# Side-chain swaps in a minibinder against a PadR domain protein

The target was a bacterial transcription regulator PadR N-terminal domain-containing protein.

Target sequence: MNIEDWKSQLKRGTLEFCILLLIQSEPSYGYGIISKLEQYPIVAAKENTIYPLLRRLLKEGYIDANWREGTEGLPPRKYYSLTEKGLEYISAMSKEWTNLVCSIEALKGGASWTKD

Starting binder sequence: NIKKEILEEIDEKMEKFERKTERMLVKMKKNGGSDEEEKREYKKIMKILMELLKLFMELIKEL

Every structure and effect reported here came from computational prediction, not measurement.

## Round 1

E15F/Y42M/K54H brought a large loss in predicted binding relative to the starting design, which remained the incumbent. On the binder's first helix, Glu15 had formed salt bridges with target Arg55 and Lys78, which phenylalanine cannot do. On the second, Tyr42 had hydrogen-bonded to the backbone of target Gly73, and Lys54 had rested against target Glu69. The variant could not be placed reliably, and no single swap could be blamed.

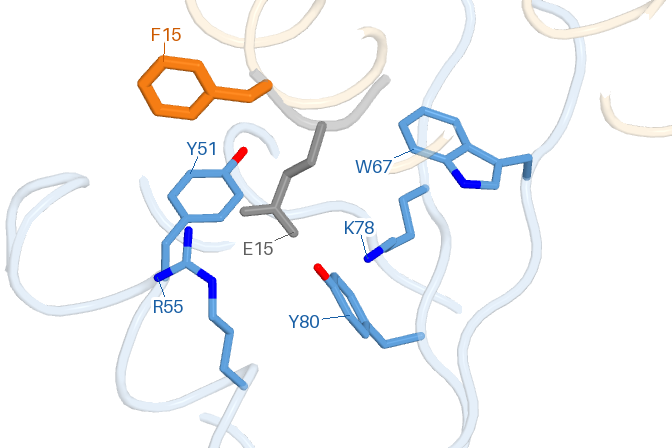
E15F laid onto the earlier pose, with the old side chain gray, the new one orange, and target residues including Tyr51, Arg55 and Lys78 blue. Throughout, dashed lines are the polar contacts of just the one model drawn; a bond that most other predictions lack is treated as absent in the text.

## Round 2

For Y42N, the affinity prediction was a steep decline from the incumbent, with no dependable binding geometry. Asparagine can donate a hydrogen bond, but it is much shorter than tyrosine and probably could not reach the backbone of target Gly73.

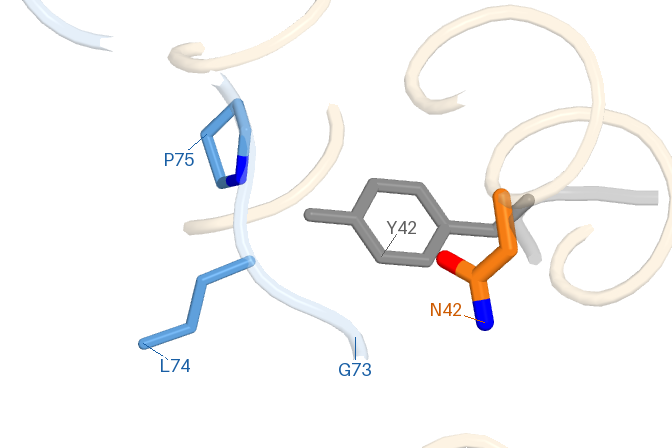
Y42N laid onto the earlier pose, near target Gly73, Leu74 and Pro75.

## Round 3

R23I rendered the binder far less potent than the incumbent in the prediction, and left its placement uncertain. Arg23, on the first helix, had formed a salt bridge with target Glu47. Isoleucine offers that carboxylate neither charge nor a hydrogen bond, a likely reason for the loss.

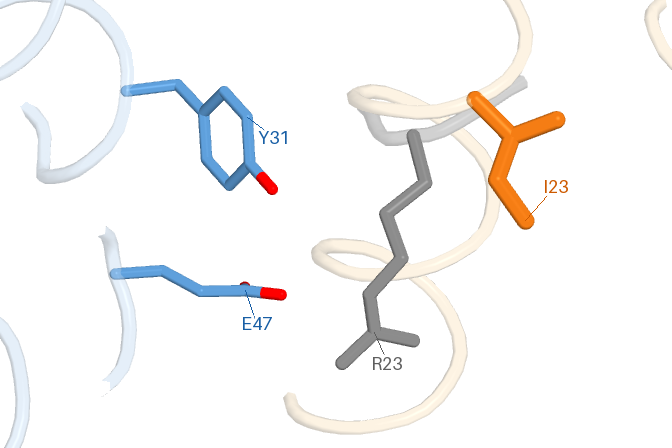
R23I laid onto the earlier pose, near target Tyr31 and Glu47.

## Round 4

Under M14V/E22W/Y42L, computed affinity moved sharply downward. Binder Met14 had lain against target Trp67, while binder Glu22 had touched target Tyr31 and paired with Arg77. The swaps shortened the first side chain, removed the charge of the second and took away the hydroxyl of binder Tyr42. No trustworthy complex emerged to separate their effects.

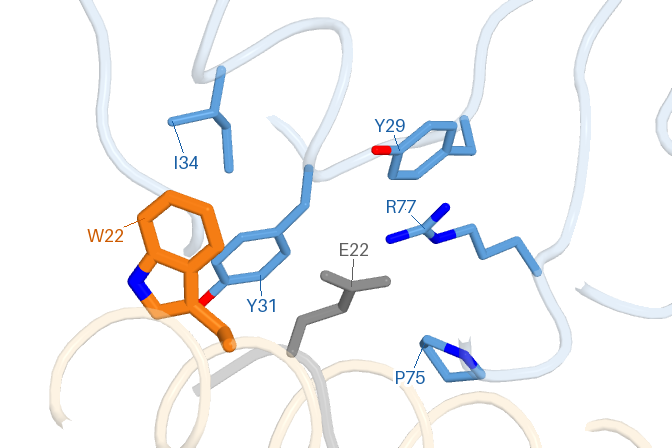
E22W laid onto the earlier pose, near target Tyr31, Pro75 and Arg77.

## Round 5

L53T gave a large gain in predicted binding and became the incumbent. Leu53, on the binder's second helix, had pressed against target Trp67, Glu69 and Pro76, whereas threonine touched only Pro76. Lost contacts do not in themselves explain a gain. Possibly leucine had crowded this spot, or a small polar group made a better neighbor for the Glu69 carboxylate.

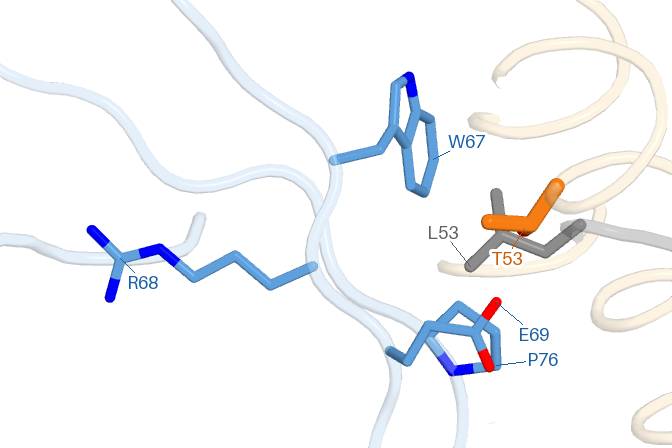
L53T beside target Trp67, Glu69 and Pro76.

## Round 6

The affinity forecast for E18K was a large decline from the new incumbent, and the binder found no convincing position. Glu18, on the first helix, had contacted target Trp67 and Arg77 and hydrogen-bonded to the backbone of Lys78. Lysine cannot accept a hydrogen bond, and its positive charge was presumably unwelcome beside two basic residues.

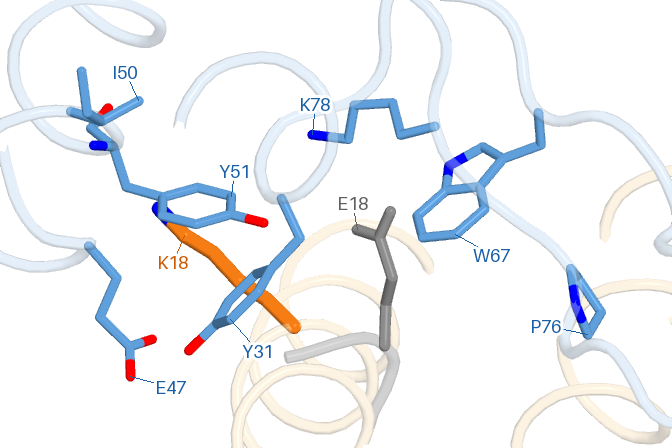
E18K laid onto the earlier pose, near target Trp67, Pro76 and Lys78.

## Round 7

R19W left the binder less potent than the incumbent, as modelled. Arg19, on the first helix, had paired with target Glu47 and leaned on Tyr51, though close to the like charge of Arg55. Tryptophan spread over target Gly30, Tyr31, Ile34, Glu47, Tyr51 and Leu54. Elsewhere, binder Glu15 gained hydrogen bonds to target Tyr51 and Tyr80, and binder Met46 lost touch with target Gly73. The broader packing apparently did not repay the lost salt bridge.

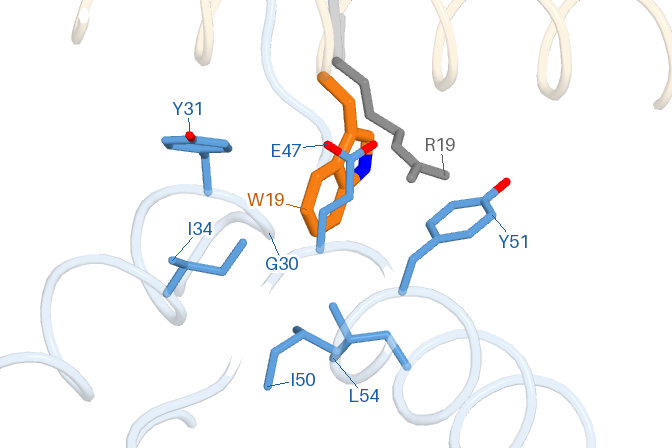
R19W among target Tyr31, Ile34, Glu47, Tyr51 and Leu54.

## Round 8

With E15F/R23M/Y42E, predicted affinity fell a long way and the binding mode was unresolved. The swaps removed the charges that had paired with target Arg55, Lys78 and Glu47, along with the tyrosine that had bonded to target Gly73. Binder positions 23 and 42 had each proved sensitive alone, so the cost of Phe15 remained unknown.

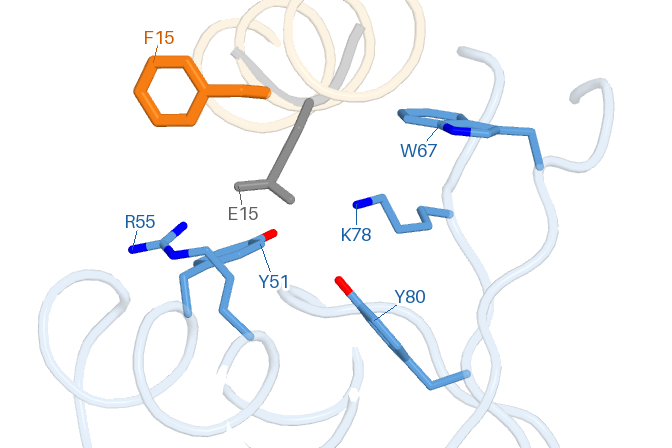
E15F laid onto the earlier pose, near target Tyr51, Arg55, Trp67 and Lys78.

## Round 9

D11E/R23H/L49I produced a loss in computed binding against the incumbent. Binder Glu11 kept the aspartate's hydrogen bond to target Trp67 and salt bridge with Lys78, and binder Ile49 still met target Pro76. His23 touched target Tyr31 but held Glu47 by a hydrogen bond in place of a salt bridge. Binder Glu15 also shifted from target Tyr51 and Arg55 toward Trp67. The lost charge pairs were plausible causes, though no swap was isolated.

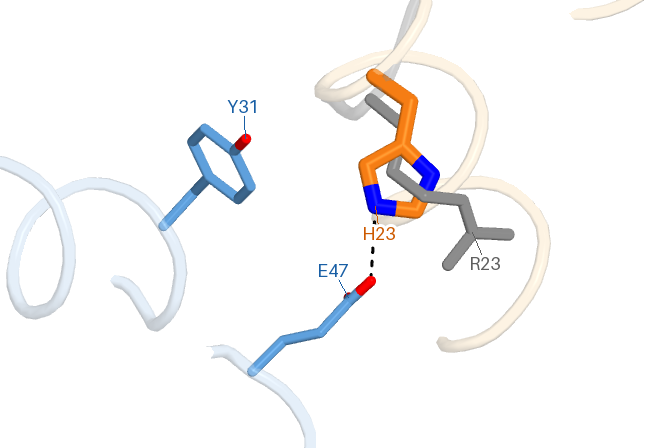
R23H beside target Tyr31 and Glu47.

## Round 10

Expected affinity for E22S declined from the incumbent's. Serine still touched target Tyr31, but its link to Arg77 was only a hydrogen bond, where glutamate had made a salt bridge. Binder Thr21 and Leu25 also came off target Pro75, and binder Tyr42 let go of Gly73. The charge pair may have helped steady that target loop against the binder.

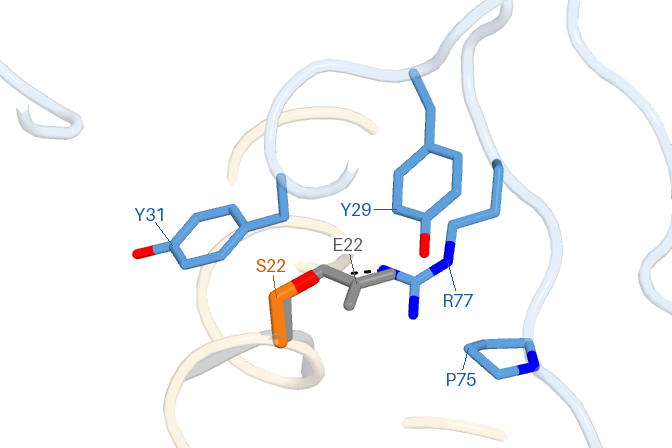
E22S beside target Tyr31, Pro75 and Arg77.

## Round 11

L25E was predicted to make the binder much less potent. Leu25, on the first helix, had covered target Pro75, and glutamate formed a salt bridge with target Arg77 instead. Binder Thr21, Val26 and Tyr42 lost their respective contacts with target Pro75, Tyr31 and Gly73. A nonpolar partner for the proline ring seemed worth more than another charge pair.

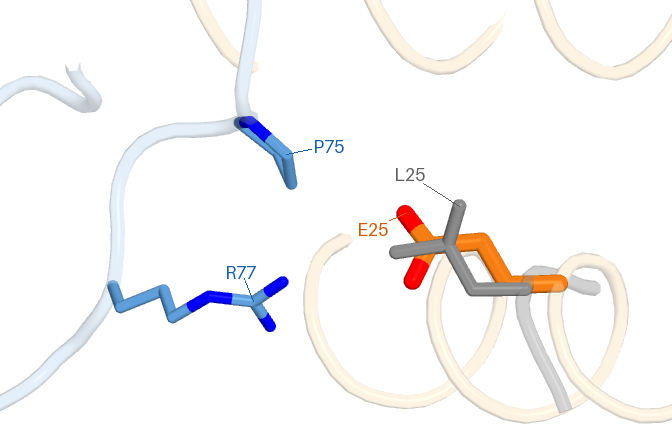
L25E beside target Pro75 and Arg77.

## Round 12

Under D11W, modelled affinity dropped steeply. Asp11, early in the first helix, had hydrogen-bonded to target Trp67 and paired with Lys78. Tryptophan lay against both residues and Ala65 but made neither polar interaction, suggesting that the carboxylate mattered more here than covered surface.

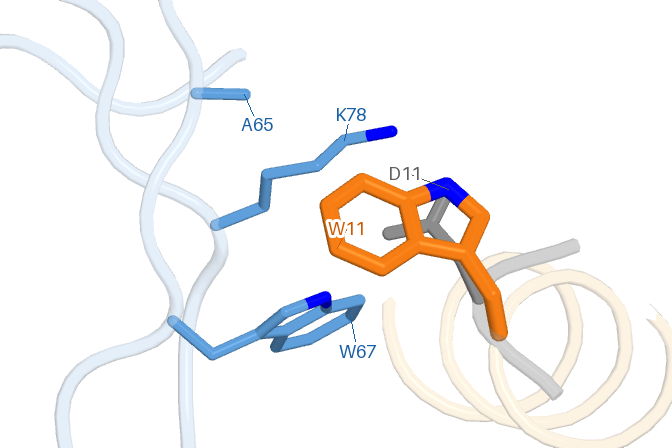
D11W beside target Ala65, Trp67 and Lys78.

## Round 13

E18V resulted in a large loss of predicted binding, without a reliable arrangement on the target. Valine could not replace glutamate's hydrogen bond to the backbone of target Lys78. Since it brought no positive charge, repulsion could not be the whole story at this position. Its branched, nonpolar side chain may have suited both the helix and the polar surroundings poorly.

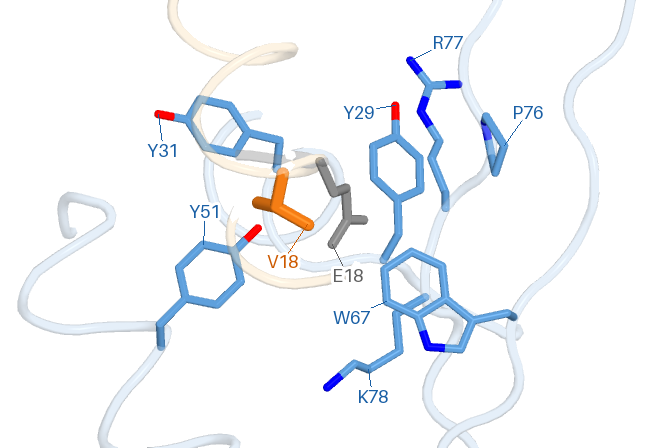
E18V laid onto the earlier pose, near target Trp67, Arg77 and Lys78.

## Round 14

The affinity prediction for E18S/M46K/F56Y was an improvement, and this variant became the incumbent, retaining Thr53. Binder Ser18 touched only target Trp67, so glutamate's Arg77 contact and backbone hydrogen bond were dispensable in this combination. Perhaps a small polar residue fitted where lysine and valine had not. On the second helix, Lys46 kept target Pro75 but gave up methionine's contacts with Gly73 and Leu74, while Tyr56 lay on target Trp67 as phenylalanine had. The contacts did not explain the gain, and no one swap could take the credit.

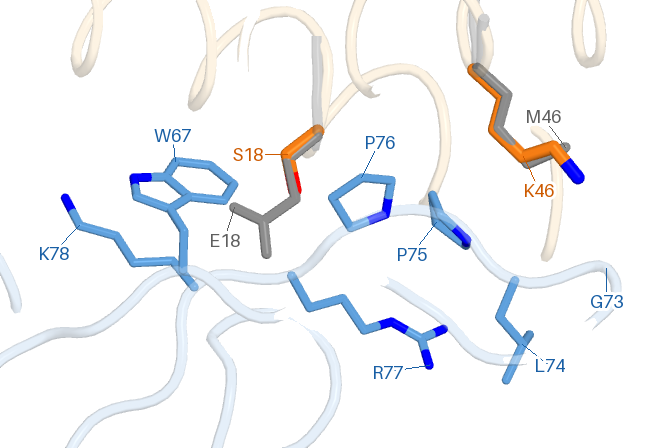
E18S and M46K near target Trp67, Gly73, Pro75 and Arg77.

## Round 15

E22S/K27R/K54Y made the binder less potent than the new incumbent, by prediction. Binder Ser22 stayed against target Tyr31 without the Arg77 salt bridge. Neither lysine nor arginine at binder position 27 engaged the target consistently, and Tyr54 lost the lysine's marginal contact with target Glu69. Binder Glu15 and Val26 parted from target Arg55 and Tyr31, respectively. Given round 10, Ser22 was the likeliest cause.

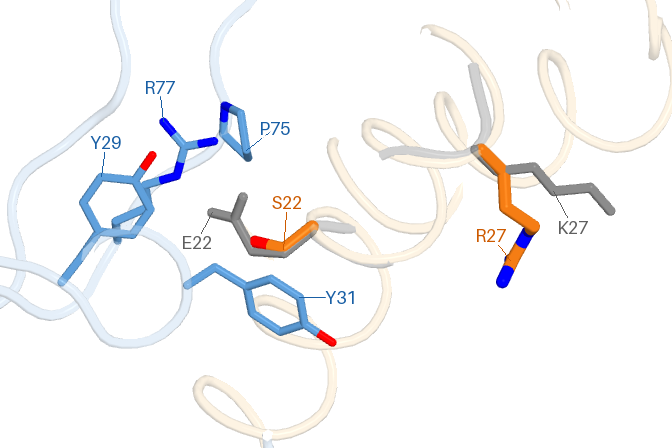
E22S and K27R, with target Tyr31, Pro75 and Arg77.

## Round 16

With D11M/M14L/Y42H, computed affinity moved far downward. Binder Met11 only grazed target Trp67, without aspartate's hydrogen bond or its salt bridge to Lys78. Binder Leu14 kept its Trp67 contact, but His42 made no lasting contact in place of tyrosine's bond to target Gly73. Binder Glu15, Thr21 and Met57 also lifted off target Tyr51, Pro75 and Trp67, respectively. The result agreed with the earlier sensitivity of positions 11 and 42, and said little about Leu14.

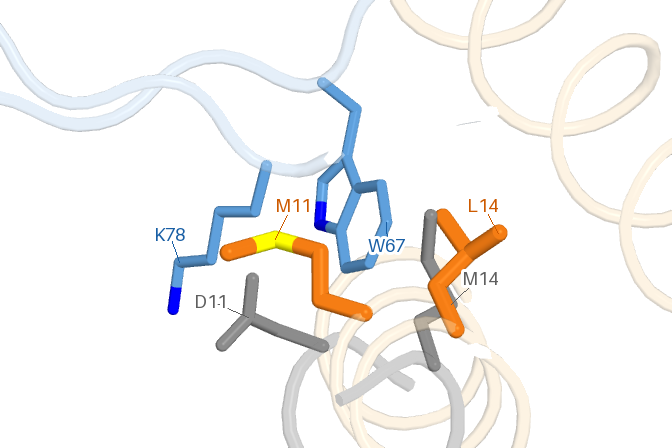
D11M and M14L beside target Trp67 and Lys78.

## Round 17

E22S, made alone on the current incumbent, gave a loss in predicted binding. Serine kept target Tyr31 but this time made no bond to Arg77. Binder Glu15 traded its salt bridge with target Arg55 for contact with Trp67 and a hydrogen bond to Tyr80. The knock-on changes differed from round 10, which pointed to the missing Arg77 salt bridge as the common cause.

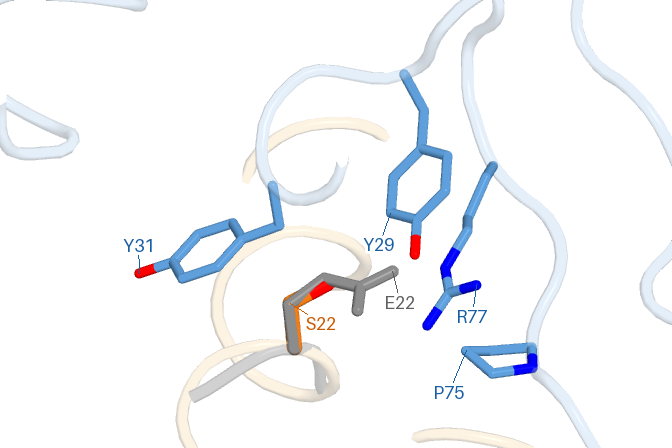
E22S beside target Tyr29, Tyr31 and Arg77.

## Round 18

The affinity forecast for E22K/Y56Q/M57L was a large decline, with no well-defined complex. Lysine reversed the charge that had paired with target Arg77, and the other swaps altered binder Tyr56 and Met57, both of which had rested on target Trp67. Repulsion from Arg77 would fit the serine results, but the three effects could not be separated.

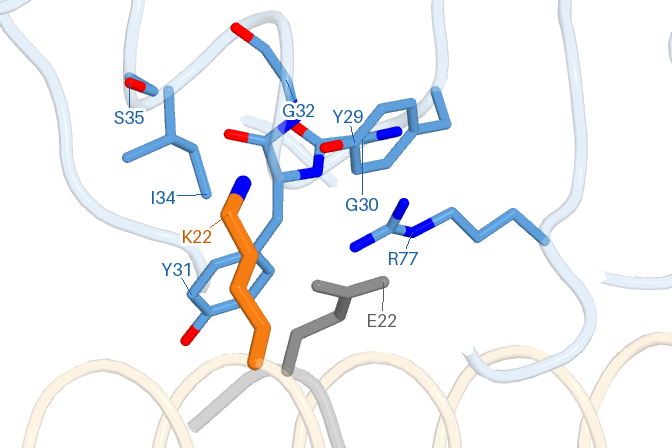
E22K laid onto the earlier pose, near target Tyr31, Ile34 and Arg77.

## The final design and the target's preferences

The best design came from round 14 and carried E18S/M46K/L53T/F56Y. Its interface was modelled with confidence, and its predicted binding was far better than at the start.

Final binder sequence: NIKKEILEEIDEKMEKFSRKTERMLVKMKKNGGSDEEEKREYKKIKKILMELTKLYMELIKEL

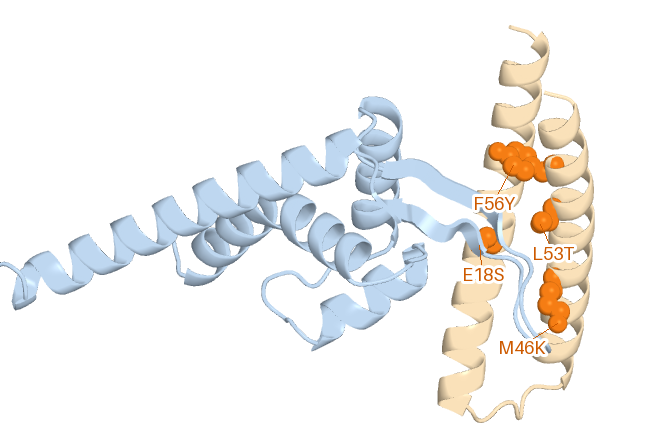
The final complex, with the target pale blue, the binder pale orange and the side chains that differ from the start as orange spheres.

The predictions favored matched charges along the binder's first helix: acids at 11 and 22 for target Lys78 and Arg77, and arginines at 19 and 23 for target Glu47. They also supported Glu15 opposite target Arg55, although it was never changed alone.

Against the target loop from Gly73 to Pro76, they favored tyrosine at binder position 42 to reach the backbone, nonpolar leucine at 25 to cover Pro75, and threonine over leucine at 53. Binder Met14, Tyr56 and Met57 lay on target Trp67, but their individual worth was untested, and Ser18, Lys46 and Tyr56 were favored only as a set.

The predictions argued against lysine or valine at binder position 18, an acid at 25, shortening Tyr42, and trading these salt bridges for hydrophobic bulk, even when that bulk touched more of the target.